# Tuning a minibinder against a Trichomonas vaginalis protein

The target is an F5/8 type C domain-containing protein from Trichomonas vaginalis.

Target sequence: MEFTASSVGCGTGLSNINSYRNNFNFYTSDSPNSWIRADLKGYKLRPISYILQSTRVETDSHFLRRWKLEGIKENGTTVILDNDKYYAFNRREIKEFPLQTNDYFVSFKLTQTGKNSSDANFLQIKVFDFKGELTKM

Starting minibinder: SRRRRARRRKQLRYFVNEVENAYSNFKEENPDGDVDDFLRYIKKHKIGEKLRSLFRSPGQRRKSLRLIFELLKKGKKFNKIVDIVFRFIFGN

Modelled complex:
């Protein structure tokens, strides 16, 4: 799984988003509607859930609050999988969000749709991951 | 100018966020570490190096990092830290 983002605020971390063992945090620029995209690169996934982990910043800063999740099909069609979600993440919190879909997607896009816990537009997370049925394209 | 001041504040927000993340890692690795240990950590890991032009000198950068460390140690929140450091760098 390869990650891209609307911007890179830190010099490291984007390639490490799905590493539960390291201490890297990724964040974007302080721009509204910042996003992270996960590309499956030759695979497609029928997701049953996605997993987000909040940042480990000690000062109760920049925790994700509001977002949407989109899936992109092989033909390029975009489907909203979760819209206008809210959750008050705590530091380092891992949470799984169930999905209801029979579709297969080649990429997923997480977009922050409201300001984080610090009233800022940084999209800052540790983990963006999925569970589901993975199949070669 | 107003546009230049806004750009500088945006750069500082990036810098403070980078330093906040470094502080969290530093505290985990060095729970009893002081500000001098933190400055060595910042240098070792090249934290905020892409934003060196934000500061007039390496000395001002070092003083700003010391200030951020003390504010983080006191539990100050991001927006407050940015306000204080901005005035230190660009204020009266």
């Amino acid at each position: 799984m390869e990650f891209t983002a609307s911007s890179v605020g830190c010099g490291t971390g984007l390639s490490n988003i799905n590493s539960y063992r390291n201490n890297f945090n990724f964040y974007t620029s302080d721009s509204p509607n910042s996003w992270i995209r996960a590309d499956l690169k030759g695979y497609k996934l029928r997701p049953i859930s996605y997993i987000l982990q909040s940042t480990r910043v000690e000062t109760d800063s920049h925790f994700l609050r509001r977002w949407k999740l989109e899936g992109i099909k092989e033909n390029g069609t975009t489907v909203i999988l979760d819209n206008d979600k809210y959750y008050a993440f705590n530091r380092r919190e891992i949470k799984e969000f169930p999905l209801q879909t029979n579709d297969y997607f080649v990429s997923f896009k997480l977009t922050q749709t409201g300001k984080n816990s610090s009233d800022a537009n940084f999209l800052q997370i540790k983990v963006f991951d999925f569970k589901g049925e993975l199949t070669k394209m | 100018s107003r546009r230049r001041r806004a750009r500088r504040r945006k750069q500082l927000r990036y810098f403070v966020n980078e330093v906040e993340n470094a502080y969290s890692n530093f505290k985990e690795e060095n729970p009893d570490g002081d500000v001098d240990d933190f400055l060595r950590y910042i240098k070792k890991h090249k934290i905020g190096e892409k934003l060196r032009s934000l500061f007039r000198s390496p000395g001002q950068r070092r003083k700003s990092l010391r200030l951020i460390f003390e504010l983080l140690k006191k539990g100050k929140k991001f927006n407050k830290i940015v306000d204080i450091v901005f005035r230190f760098i660009f204020g009266n």

Every structure and binding effect described here is a computer prediction, not a measurement.

## 1. What does F78R do in helix 4?

With F78R, computed binding goes down, so the starting design stays. A charged side chain replaces an aromatic one, but neither version docks reliably enough for contacts to explain the drop.

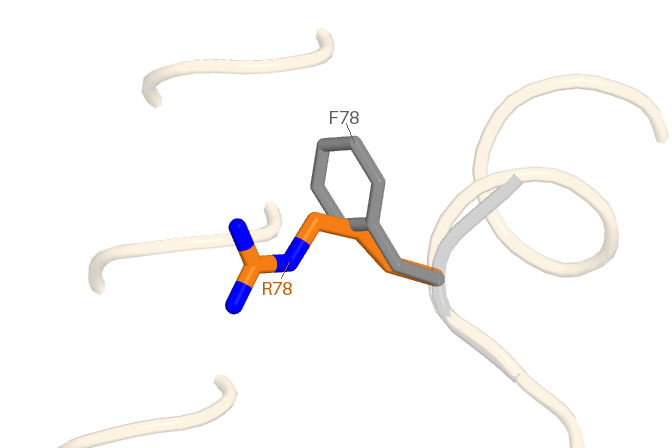
F78R with the old binder laid onto the new pose, the old side chain gray and the new orange; target residues, blue in close-ups, are too distant to appear. Throughout, dashed lines are the polar contacts of just the one model drawn; the description keeps to bonds found in a majority of the models.

## 2. How does L72Y fare in helix 3?

L72Y leaves predicted binding about the same and is not kept. With either leucine or the larger tyrosine, the binder's position on the target is uncertain.

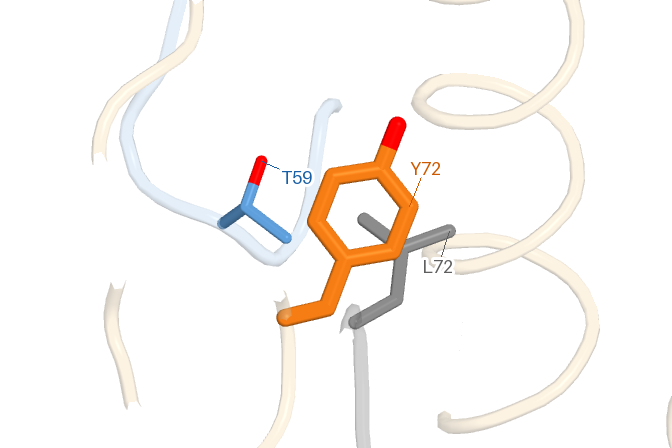
L72Y beside target T59.

## 3. What about F78P?

The predicted effect of F78P is negative, and phenylalanine stays. Proline may disturb helix 4, though there is no dependable complex to check that against.

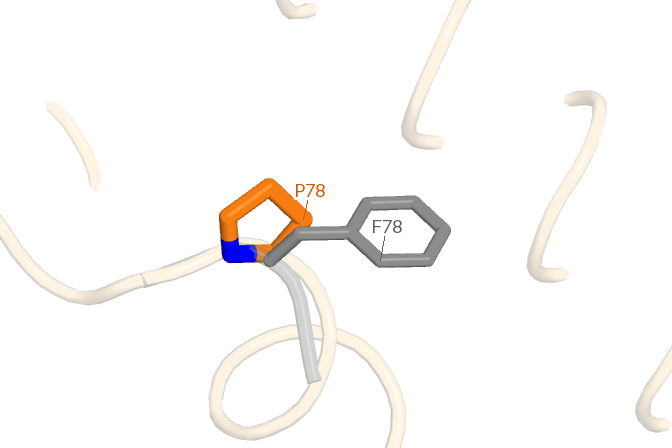
F78P with the old binder laid onto the new pose and no target residue in range.

## 4. Does K76E make a difference?

K76E has essentially no effect on computed binding and is set aside. Reversing this loop charge still leaves the binder without a settled place on the target.

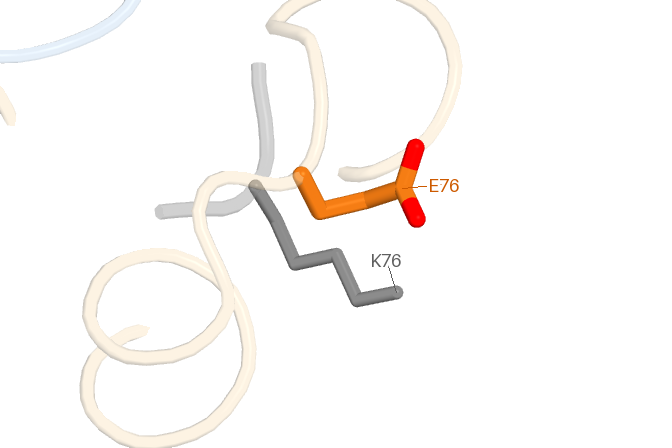
K76E, with no target residue near enough to draw.

## 5. What happens with Y14E+L51F?

Y14E+L51F is expected to be a much stronger binder and becomes the best design so far. A well-defined complex now appears. In helix 1, binder E14 rests against target S29 and F122 and hydrogen bonds to the backbone of target D30. Binder F51, in a loop, makes no consistent contact.

Glutamate is a good acceptor for a backbone NH, which may help anchor the helix. The changes arrive together, however, so neither can take the credit alone.

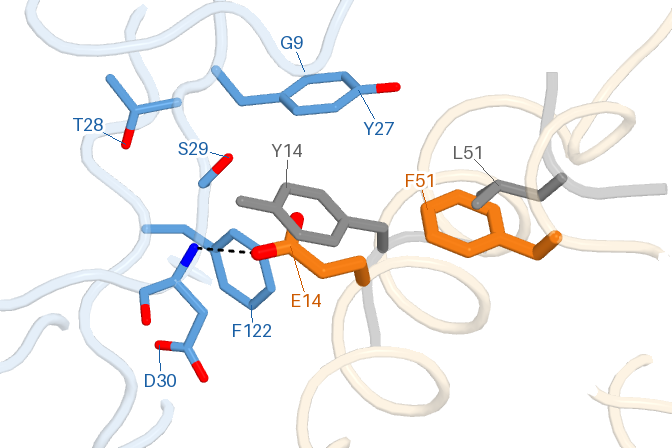
Y14E+L51F with target residues including S29, D30 and F122.

## 6. How does E14R compare?

Computed binding goes down with E14R, so glutamate stays. Binder R14 only grazes target C10, S29 and F122, and the hydrogen bonds from binder E14 and K10 to the target's D30 backbone disappear. Binder N25 gains contact with target F24, but arginine probably cannot replace glutamate as a hydrogen bond acceptor.

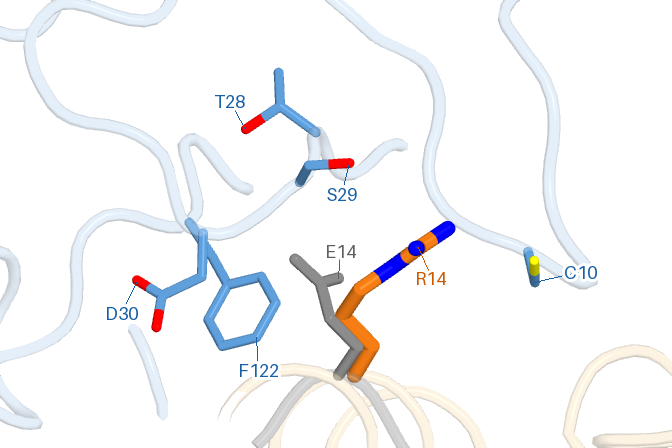
E14R near target C10, S29, D30 and F122.

## 7. Where does E14K+E28W lead?

E14K+E28W is expected to be a weaker binder and is dropped. Binder K14 merely brushes target S29. Further along helix 1, W28 leans on target N23, giving up the salt bridges E28 makes with target R56 and R92 while removing a like charge near target E58.

The binder's K10 again loses its hydrogen bond. The result fits a preference for glutamate at position 14, although either change could be responsible.

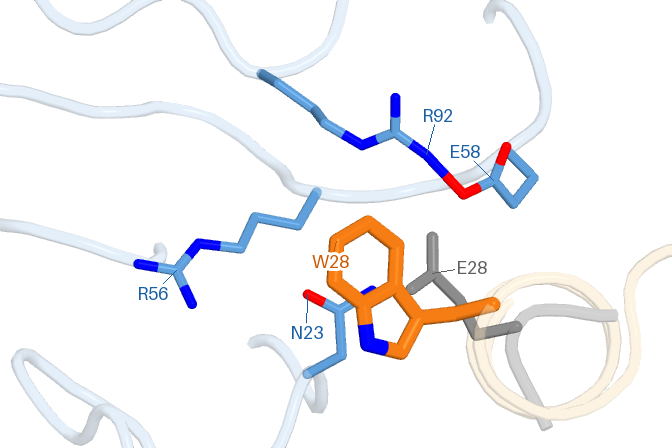
E28W with target N23, R56, E58 and R92.

## 8. What does N17F+E20M do to helix 1?

The predicted effect of N17F+E20M is negative, and neither change is kept. Binder N17 and E20 both hydrogen bond to target H62, and their replacements do not. F17 spreads across target Y27, H62, F122 and Q124, while M20 hardly reaches target T59. The added packing apparently fails to repay the lost polar contacts.

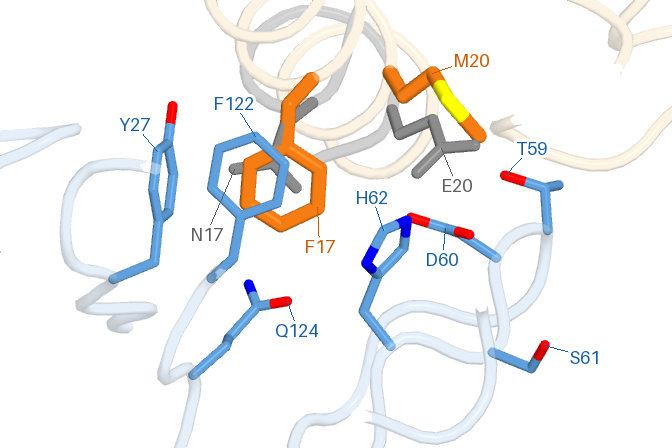
N17F+E20M among target residues including Y27, T59, H62 and F122.

## 9. How does the binder respond to F78V?

Computed binding falls sharply with F78V, which is discarded. In the best design so far, binder F78 nestles against target H62, S118 and F122. With valine, the complex is no longer well defined, perhaps because the short, branched side chain cannot fill that space.

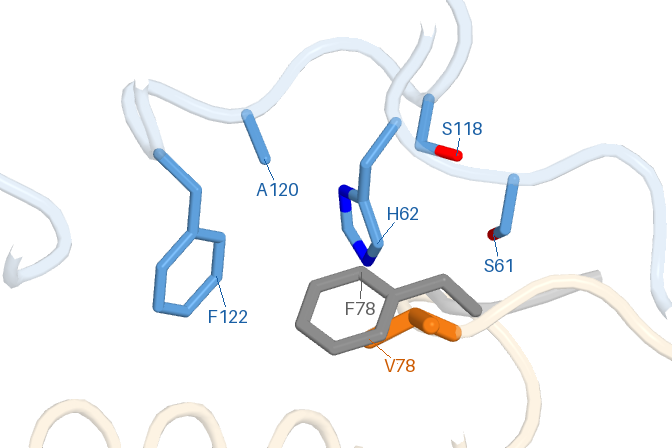
F78V laid onto the earlier pose, near target H62, S118 and F122.

## 10. And F78M?

F78M is also expected to be a far weaker binder, so F78 remains. Methionine is longer than valine and still hydrophobic, yet the docking again becomes uncertain. The patch around target H62 and F122 seems to favor a flat, rigid ring.

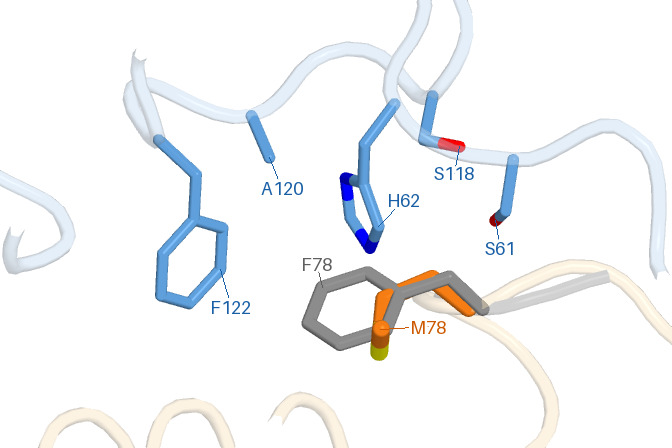
F78M overlaid on the earlier pose, with target S61, H62, S118, A120 and F122.

## 11. What comes of S24D?

S24D sends computed binding up by a large margin and joins the best design so far. Binder S24, in helix 1, hydrogen bonds to the backbone of target E58. D24 bonds to the backbone along target V57, E58 and T59, and to the T59 side chain. This loop probably cradles the carboxylate with its NH groups, a familiar way to hold a negative charge.

Nearby, binder E20 gains a backbone hydrogen bond to target R56, and binder K27 meets target E58. Binder E28 trades its salt bridge with target R56 for packing against target V57.

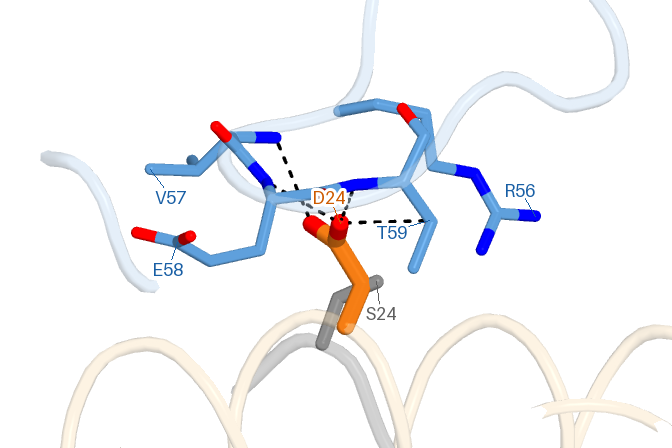
S24D with target R56, V57, E58 and T59.

## 12. Does N21Q matter?

The predicted effect of N21Q is positive, and it is carried forward. Binder N21, in helix 1, touches target Y27 and hydrogen bonds to target Q124. Q21 lies against target F24 as well as Y27, and bonds instead to the backbone and side chain of target N25. The extra methylene likely lets the same amide reach better partners.

Elsewhere, binder E18 meets target G11, binder F51 meets target C10, and binder N79 hydrogen bonds to the target's D119 backbone.

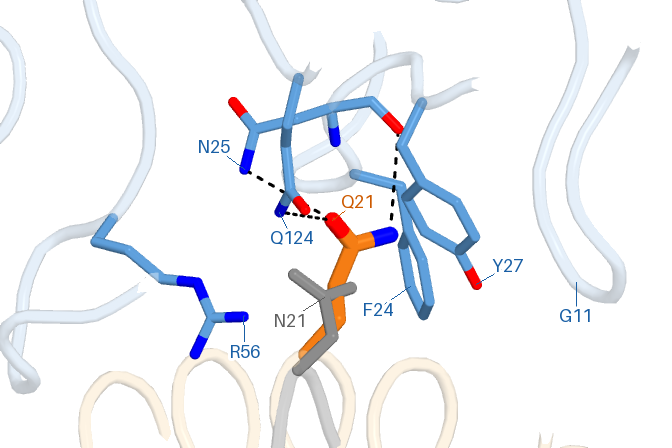
N21Q with target residues including F24, N25, Y27 and Q124.

## 13. What is the effect of E18D+F78Y?

Computed binding drops steeply with E18D+F78Y, and the pair is rejected. Beforehand, binder E18 sits against target C10 and G11, and binder F78 against target H62, A120 and F122. Afterward, no reliable arrangement emerges. Aspartate may be too short, or tyrosine's hydroxyl may not fit, and this step cannot separate the two.

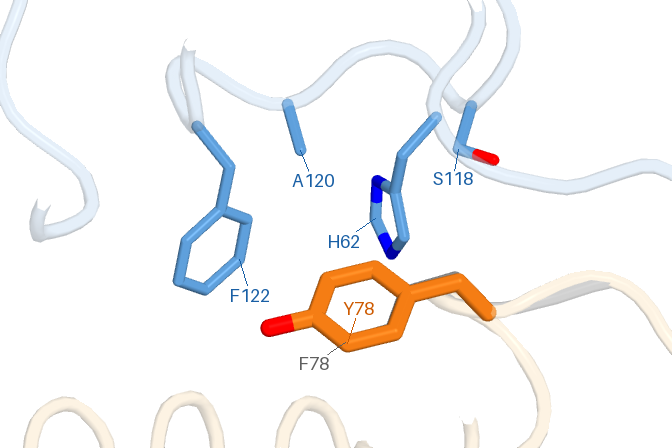
F78Y laid onto the earlier pose, beside target H62, S118, A120 and F122.

## 14. How does N17I+Q21V turn out?

N17I+Q21V is expected to be a weaker binder and is not adopted. Both new side chains still pack, I17 against target Y27, H62 and F122, and V21 against target N25 and Y27. Neither can form the old hydrogen bonds to target H62 and N25, which may explain the loss. Binder E14, E18 and E20 also shed contacts, though E20 gains a bond to target S61.

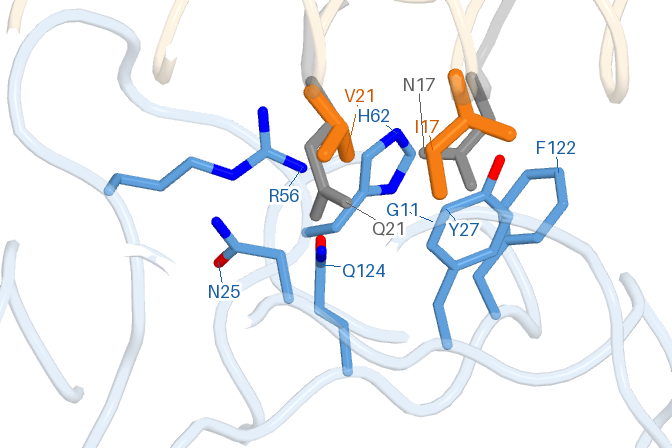
N17I+Q21V with target residues including N25, Y27, H62 and F122.

## 15. What does N17V do alone?

N17V leaves computed binding about level, so N17 stays. Valine keeps the packing against target Y27 and F122 but loses the hydrogen bond to target H62, while binder E20 gains one to target S61. The N17 bond thus looks dispensable. That points toward Q21V as the trouble in step 14, although isoleucine at 17 could contribute too.

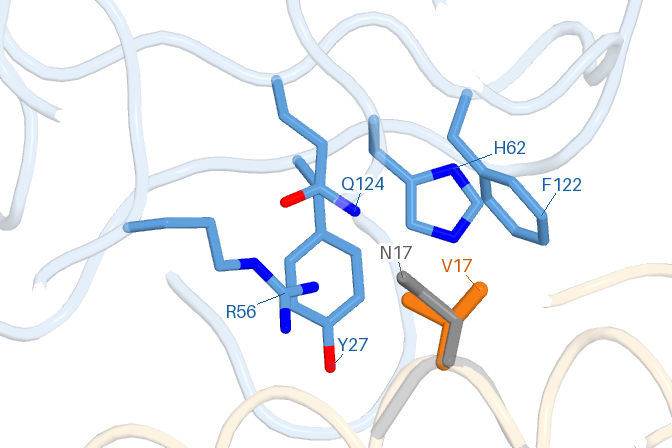
N17V near target Y27, H62 and F122.

## 16. What follows from R13E?

The predicted effect of R13E is strongly negative, and arginine is retained. Binder R13, in helix 1, forms a salt bridge with target D30, whereas the E13 variant has no clear docking position. Replacing attraction with repulsion between two acids is a plausible cause.

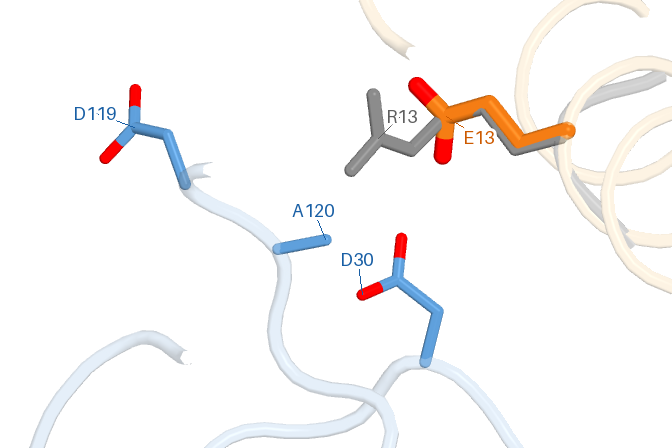
R13E overlaid on the earlier pose, with target D30, D119 and A120.

## What does this target want from a binder?

The best design overall carries Y14E+N21Q+S24D+L51F and is expected to be a much stronger binder than the start, with a confidently modelled interface.

Final sequence: SRRRRARRRKQLREFVNEVEQAYDNFKEENPDGDVDDFLRYIKKHKIGEKFRSLFRSPGQRRKSLRLIFELLKKGKKFNKIVDIVFRFIFGN

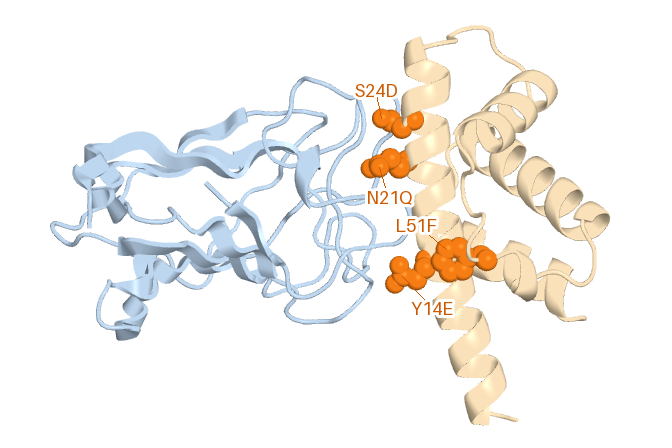
The whole final complex, with the target pale blue, the binder pale orange and the side chains from Y14E+N21Q+S24D+L51F as orange spheres.

The predictions favor a binder whose helix 1 offers well-placed polar groups to the target's loops. Position 24 does best with aspartate, facing the backbone of target V57 to T59, and position 21 with glutamine, which reaches target N25. Around target D30, the binder benefits from both charges: arginine at 13 for the acidic side chain and glutamate at 14 for the backbone. Binder position 17 accepts asparagine or valine, and the separate contribution of F51 is unknown.

From helix 4, the predictions favor phenylalanine at 78, set against target H62, A120 and F122. They argue against replacing that ring, even with valine or methionine, and against reversing the charge at 13 or 14. Paired hydrophobic replacements at 17 and 20, or 17 and 21, also lower computed binding, and E18D+F78Y shows that even conservative-looking changes can carry a large predicted cost.